The binder covered a mostly helical patch on the anti-sigma factor antagonist of Actinocrispum wychmicini, where nonpolar side chains, serines and glycines lay among several charged residues. All structures and binding effects described here were inferred by computation, and none was measured.

Target sequence: MVSDGEALLLRYRVAPDVDATIVHVTGEIDLSTSTTFADAMTHALAGRTSVVVVDLEDVTFMGSIGLGQLVKAHDRAARSQRFLRIADGTAAAHRAIEVSGLDQVLSVFATVDDAIAG

Starting binder sequence: MSKKERRKEIEKELIRFIVSLIKELLELGEIAEKTGDPEAFRIYGELDKKLDDLMELFYEFRKSE

This is the structural model for those sequences.
């Protein structure tokens, strides 16, 4: 099982927490890193926890392709009756989610701890 | 329907529209990567710019309350 991934400008690490799976993402999310981010979503959702937290606190750029991957992951989680929660860190990911209006669709929290608590 | 309710209904529809465009653009980006076609990358880039413009326009609408 691969729990980590890395591209030149993006890396991720999947870590367990009590009743949640957390994927920590660091770097830039755009077309050139899209495959790595998609891989991160796949591994975050591969487990069996009812809650999956996508930690974007250390994301420095999120383009539309990253937003698309989040929507796709959200839909996948919903189909398997799981909760996808986003920790946007009030940083680059927050701005991208806010401008797109996806904060009306996705479950967004400021921190990982808030996302775990739900 | 109240003024507040009408405004919220418009915002919901705009968000649905944006979400559908984001999903379609993701699919086009994946196709461009799989084929490696330079023209597919160019078209994707142009459409991505226009999507950014639309998102900003709708954001300004949502904030103009």
């Amino acid at each position: 099982m691969v729990s980590d991934g890395e591209a030149l400008l993006l890396r991720y690490r999947v870590a367990p927490d009590v009743d949640a799976t957390i994927v920590h993402v660091t770097g830039e999310i755009d077309l050139s890193t899209s495959t790595t981010f998609a891989d991160a979503m796949t591994h975050a959702l591969a487990g069996r926890t009812s809650v999956v937290v996508v930690d974007l606190e250390d994301v420095t750029f999120m383009g539309s392709i990253g937003l698309g991957q989040l929507v796709k992951a959200h839909d996948r989680a919903a189909r398997s009756q799981r909760f996808l929660r986003i920790a946007d860190g009030t940083a680059a990911a927050h701005r991208a989610i806010e401008v797109s209006g996806l904060d009306q669709v996705l479950s967004v929290f400021a921190t990982v701890d808030d996302a775990i608590a739900g | 329907m109240s003024k507040k309710e009408r405004r919220k209904e418009i915002e919901k529809e705009l968000i649905r529209f944006i979400v559908s465009l984001i999903k379609e653009l993701l699919e086009l980006g994946e196709i461009a990567e799989k084929t490696g076609d330079p023209e597919a990358f160019r078209i994707y880039g142009e459409l991505d710019k226009k999507l950014d413009d639309l998102m900003e326009l709708f954001y300004e609408f949502r904030k103009s309350e």

The 65-residue minibinder met the target with two helices. Helix 1 lay along the target stretch from I65 to D75 and also reached L31, G101 and Q104. Helix 2 touched target L31, S64, R95 and E98 through S100. Each candidate was built on the best design so far.

## Candidate 1: M55W

Binder M55, on helix 2, rested against target S100 and was swapped for tryptophan. The complex bearing M55W was predicted to be far looser than that of the starting design.

W55 touched target V99 as well as S100, while binder E33 lost contact with target L31. The rigid indole may have been too bulky for a site occupied by flexible methionine, shifting the binder.

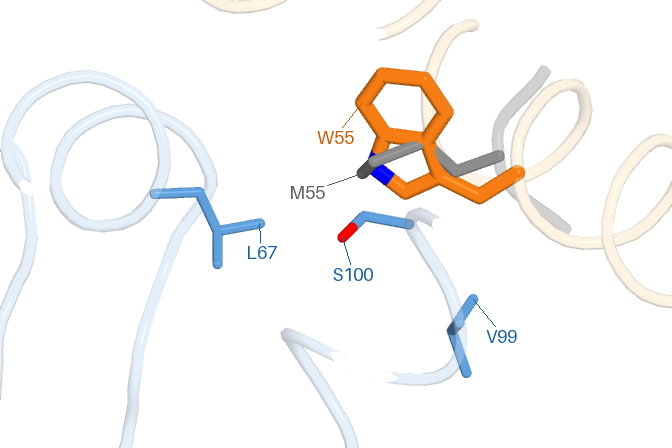
Binder swap M55W, with the old side chain gray, the new one orange and target L67, V99 and S100 blue. Throughout, dashed lines are the polar contacts of just the one model drawn; the text follows the consensus of the predictions, so the two can differ.

## Candidate 2: I18R and L26Q

Both swaps fell on helix 1, where I18 grazed target S100 and L26 lay against target I65, G68 and Q69. Engineered into the starting design, I18R and L26Q loosened predicted binding.

Q26 kept the leucine's neighbors, and R18 only brushed the target. Binder R62 gained a salt bridge to target D103 but lost a hydrogen bond to target V99. Partly burying polar groups probably carried a cost, although neither swap could be blamed alone.

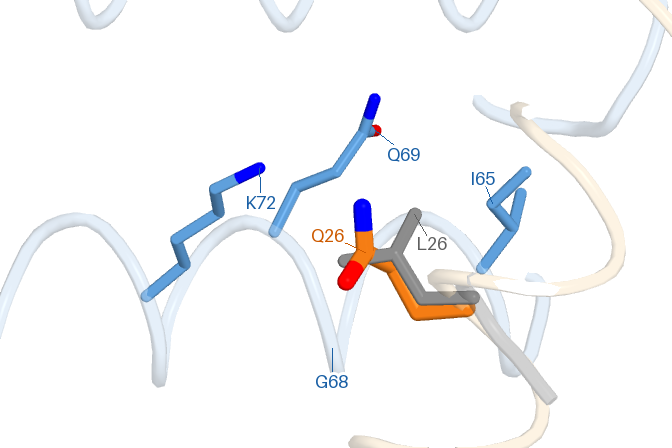
Binder swap L26Q beside target I65, G68, Q69 and K72.

## Candidate 3: I22Q and L26T

Glutamine replaced binder I22, which touched target L67 from helix 1, and threonine replaced L26 over target I65, G68 and Q69. With both swaps made, binding was expected to be much poorer.

Q22 contacted target S64, L67 and G68, while the shorter T26 no longer reached I65. New polar contacts from binder E27 and E30 apparently could not make up for removing two hydrophobic side chains from the middle of the interface.

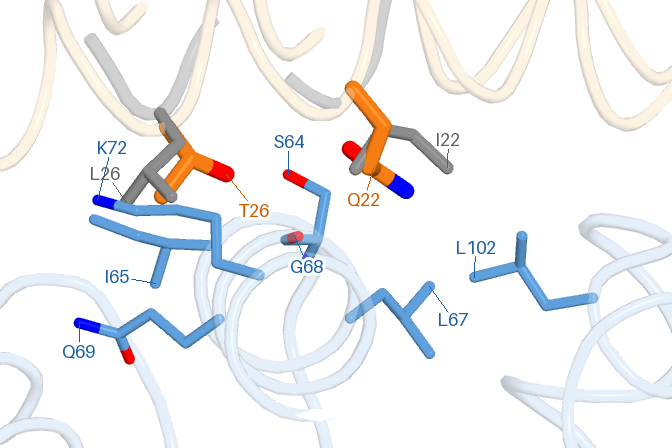
Binder swaps L26T and I22Q among target S64, I65, L67, G68, Q69, K72 and L102.

## Candidate 4: G29F

G29F added an aromatic ring to helix 1, where glycine had scarcely reached target L31. The computed verdict was essentially unchanged binding, and the starting design stayed.

F29 settled against target L31 and I65, but binder E33 and F41 both lost L31. The ring seemed to trade existing packing for its own.

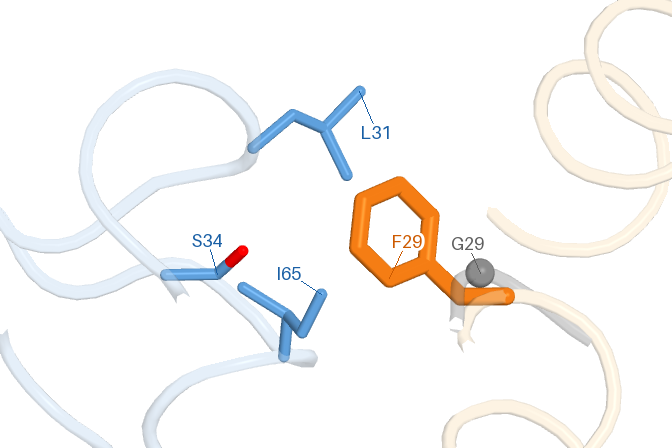
Binder swap G29F near target L31, S34 and I65.

## Candidate 5: V19F

Binder V19, on helix 1, made only glancing contact with target V71, L102 and V105. V19F was evaluated for its effect on binding, and the prediction was unfavorable.

F19 packed against target L102 and V105, and polar contacts appeared elsewhere. These gains did not explain the result, though fitting in the larger ring may have caused strain.

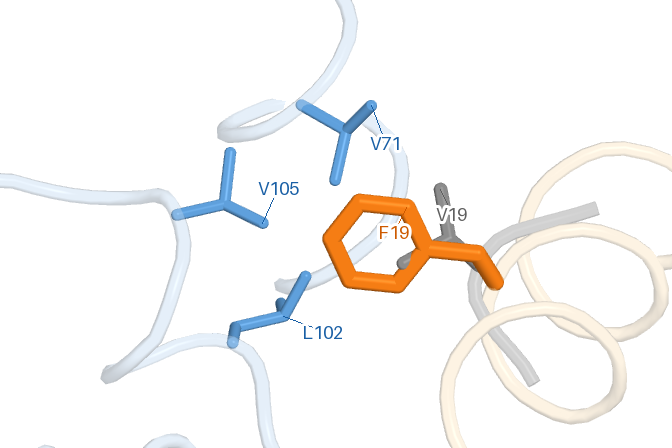
Binder swap V19F facing target V71, L102 and V105.

## Candidate 6: I22M and Y59F

Binder I22 sat against target L67, while Y59 on helix 2 hydrogen-bonded to target R95 and E98 and leaned on E98 and V99. For the variant with I22M and Y59F, modelled affinity fell relative to the starting design.

M22 reached target L67 and L102. F59 kept the ring's packing but, lacking a hydroxyl, lost the hydrogen bonds. That loss or methionine's greater flexibility could have been responsible.

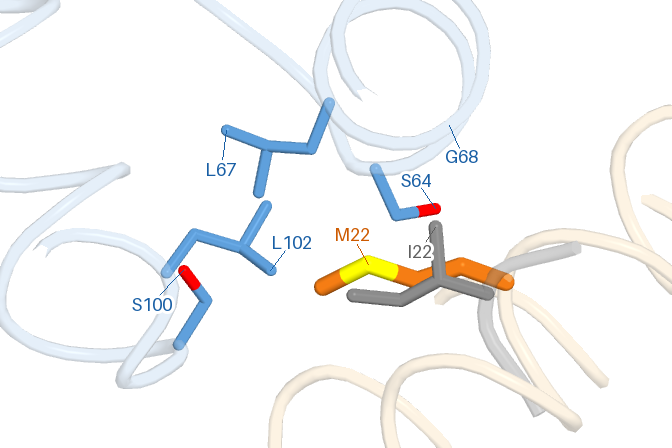
Binder swap I22M with target S64, L67, G68, S100 and L102.

## Candidate 7: I22K and K63Q

I22K put a charge where isoleucine had touched target L67, and K63Q neutralized a helix 2 lysine paired with target E98. The resulting complex was predicted to be far looser than the starting one.

No reliable binding arrangement emerged, so new contacts could not be assigned. A lysine facing nonpolar surface was a plausible cause, but removing the salt bridge may also have mattered.

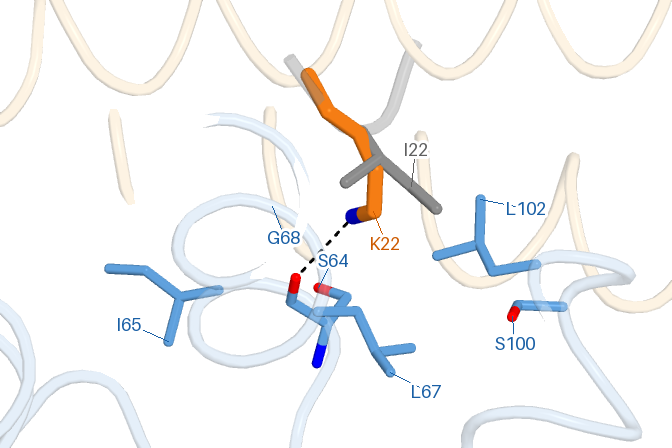
Binder swap I22K with target S64, I65, L67, G68, S100 and L102.

## Candidate 8: I15V

Binder I15, on helix 1, lay against target G101 and Q104. Introduced into the starting design, I15V roughly preserved predicted binding and was not carried forward.

V15 held on to target G101 but lost Q104. Binder I18 gained packing with target S100, and binder E56 paired with target R95, perhaps offsetting the shorter side chain.

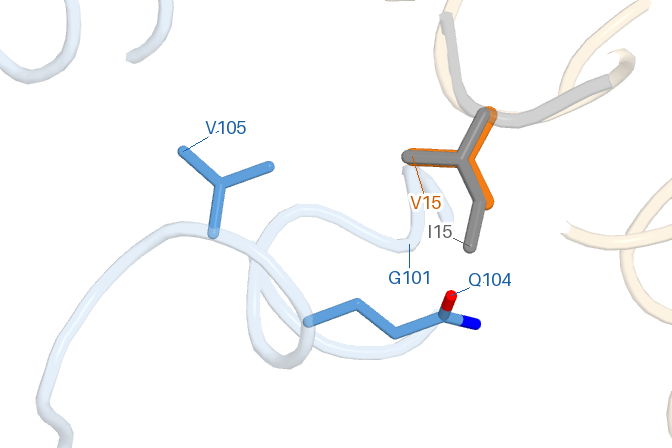
Binder swap I15V beside target G101, Q104 and V105.

## Candidate 9: I22L

I22L moved the branch point of the binder side chain that touched target L67. With this swap made, binding was expected to be better, and the candidate became the best design so far.

L22 contacted target S64, L67 and L102. Binder D52 also gained a hydrogen bond to target S64, and binder M55 reached target L67. Leucine and isoleucine share size and nonpolar character, so the advantage probably came from shape, with the more distant branch fitting this surface more closely.

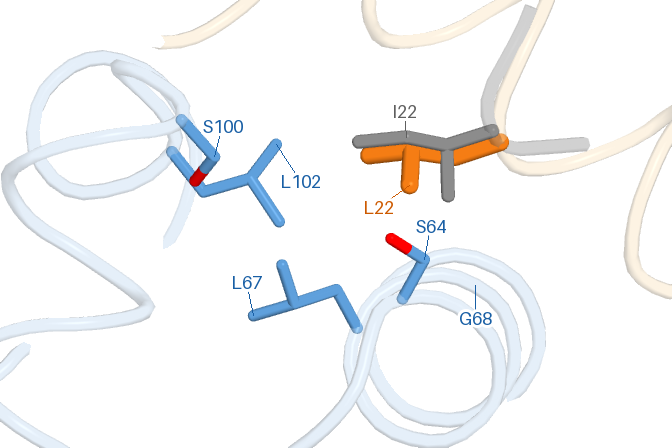
Binder swap I22L among target S64, L67, G68, S100 and L102.

## Candidate 10: L26V and F58R

In the design carrying L22, binder L26 touched target I65, Q69 and K72, while F58 on helix 2 had no consistent target partner. The computed verdict on L26V with F58R was improved binding, and both joined I22L in the best design so far.

V26 sat against target G68, Q69 and K72, and binder L25 now covered target S64 and I65. R58 rested on target G101 and hydrogen-bonded to the backbone of E98 and V99, taking over from binder R62. Arginine suits exposed carbonyls at a helix end, and the smaller valine may have let helix 1 settle closer, but their contributions were not separated.

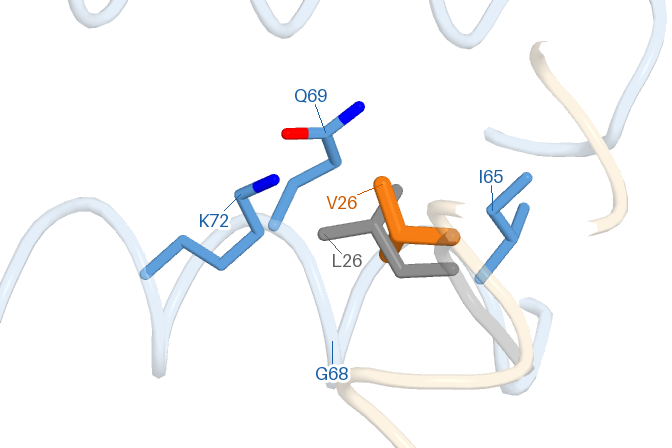
Binder swap L26V against target I65, G68, Q69 and K72.

## Candidate 11: I15L

Binder I15, still touching target G101 and Q104, was swapped for leucine. The predicted effect on binding was neutral, so isoleucine stayed.

L15 kept both partners and added target V105. Together with the valine result, this suggested a site tolerant of different aliphatic shapes.

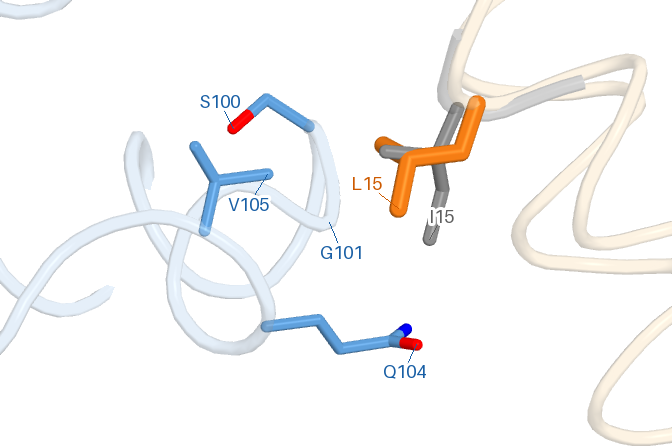
Binder swap I15L near target S100, G101, Q104 and V105.

## Candidate 12: I15L and L51R

I15L, facing target G101 and Q104, was combined with L51R at a helix 2 position that had no lasting target contact. For this variant, predicted affinity dropped relative to the best design so far.

L15 retained the isoleucine's partners. R51 reached target S64, but binder L25 lost target S64 and I65, and binder E11 lost its hydrogen bond to target Q104. Since I15L alone was neutral, the arginine was the likelier cause, perhaps by crowding L25.

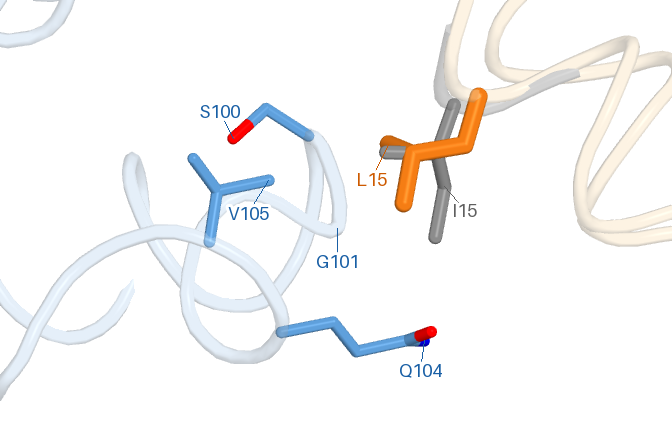
Binder swap I15L alongside target S100, G101, Q104 and V105.

## Candidate 13: Y44F

Y44F removed the hydroxyl from a helix 2 ring lying against target L31 and I65. The complex was predicted to be about as tight as with the best design so far, which was retained.

F44 touched the same residues, suggesting that the ring supplied the useful contact and the hydroxyl added little.

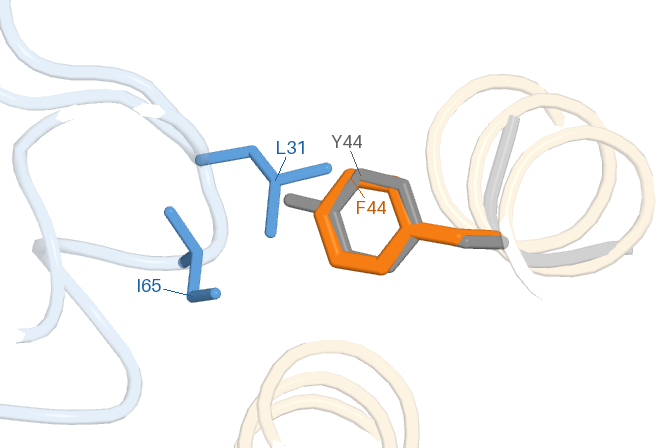
Binder swap Y44F beside target L31 and I65.

## Candidate 14: F41Y and Y59R

On helix 2, binder F41 touched target L31, and Y59 now leaned only on target E98. Built into the best design so far, F41Y and Y59R left computed binding about the same and were not kept.

Y41 stayed on target L31, while R59 lay against target V99 with no salt bridge to E98. Both positions seemed accommodating, although opposing effects could have cancelled.

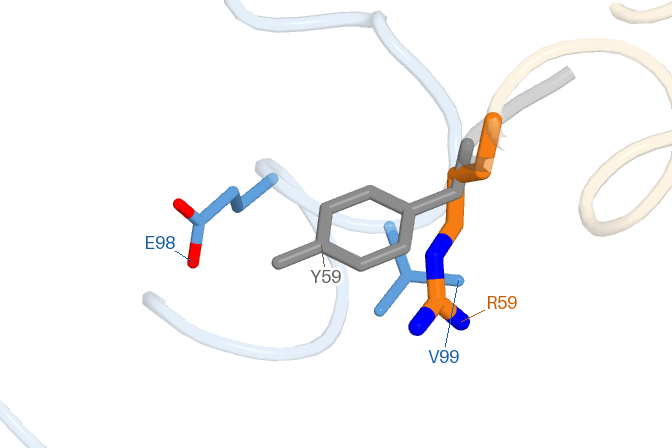
Binder swap Y59R near target E98 and V99.

## Candidate 15: R16K

R16K exchanged one positive side chain for another at a helix 1 position without a stable target contact. With the swap made, binding was expected to be comparable, and arginine remained.

K16 also found no regular partner, which probably explained the lack of effect.

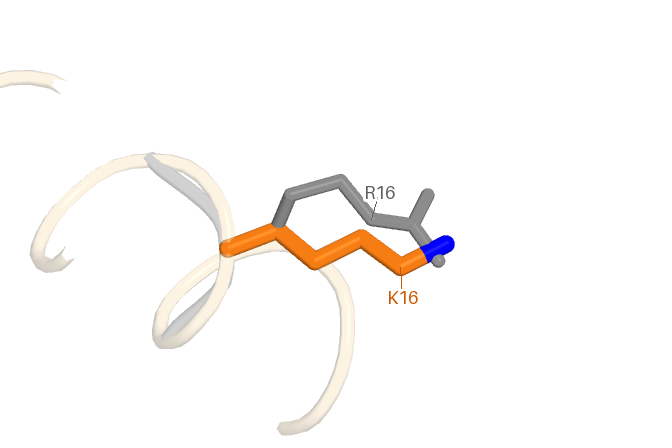
Binder swap R16K, with no target residue near enough to be drawn.

## Candidate 16: E27D and Y59H

Binder E27, on helix 1, formed a salt bridge with target K72, and binder Y59 touched target E98. The modelled verdict on E27D with Y59H was largely unchanged binding, so neither was adopted.

D27 maintained the salt bridge, and H59 lay against target E98 and V99. Keeping a negative charge at one site and a flat ring at the other apparently sufficed.

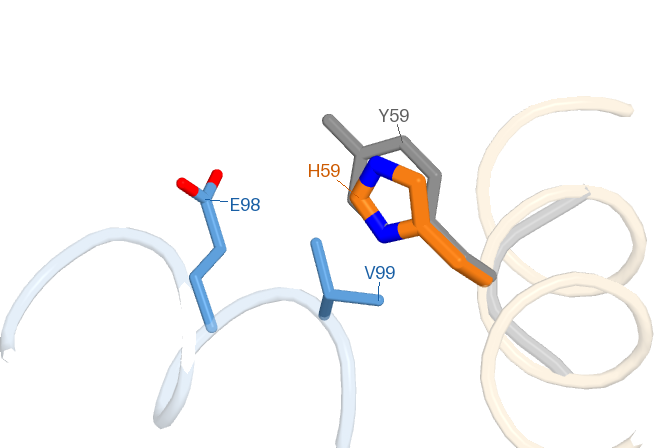
Binder swap Y59H against target E98 and V99.

## Candidate 17: L22Q and K63Q

Binder L22 nestled against target S64, L67 and L102, while binder K63 no longer had a steady partner. L22Q and K63Q were evaluated together, and the predicted effect on binding was unfavorable.

Q22 only skimmed the surrounding target residues, Q63 stayed unengaged, and binder D48 lost its hydrogen bond to target S64. Loss of the leucine's hydrophobic packing was the likeliest reason, though L22Q was not tried alone.

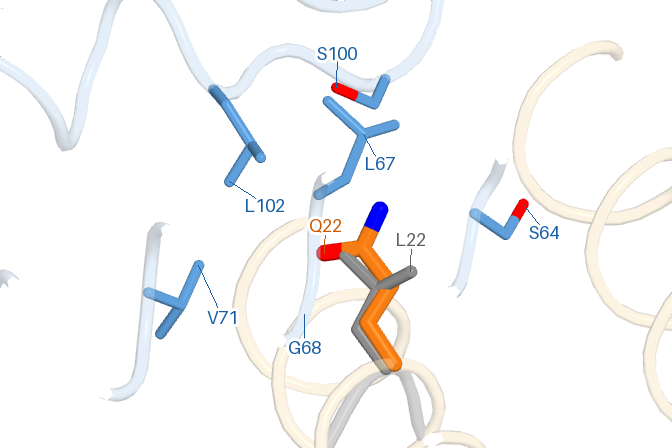
Binder swap L22Q among target S64, L67, G68, V71, S100 and L102.

## The final design and what the target favored

The best design overall was candidate 10, carrying I22L, L26V and F58R. It was predicted to bind far better than the start, and its interface was modelled with confidence.

Final binder sequence: MSKKERRKEIEKELIRFIVSLLKELVELGEIAEKTGDPEAFRIYGELDKKLDDLMELRYEFRKSE

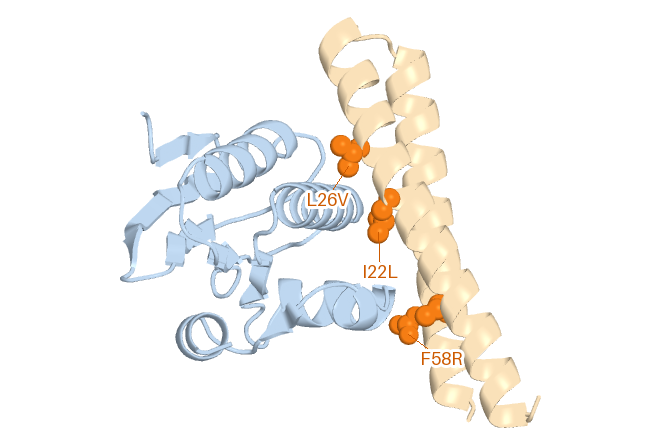
The whole final complex, with the target pale blue, the binder pale orange and the side chains changed by I22L, L26V and F58R as orange spheres.

The predictions favored a closely fitted nonpolar center, with leucine at binder position 22 against target S64, L67 and L102, supported by binder L25 and M55. They also favored, as a pair, a compact valine at 26 over target G68, Q69 and K72 and an arginine at 58 bonding to the backbone of target E98 and V99.

Around this center, aromatic rings at binder positions 41 and 44 covered target L31, and position 15 accepted isoleucine, valine or leucine beside target G101. Binder K23 and an acid at 27 complemented target D75 and K72, respectively. Binder D48 and D52 hydrogen-bonded to target S64, and binder E11 to target Q104, although these three, like K23 and L25, were never swapped. Position 59 appeared tolerant in designs carrying R58.

The predictions argued against tryptophan at binder position 55, phenylalanine at 19 and probably arginine at 51. Every candidate with a polar or charged residue at 22 or 26 also had weaker predicted binding, though each carried a second swap. Added contacts alone were a poor guide, and the models favored nonpolar side chains of modest size at the center, with polar groups placed where the target offered a partner.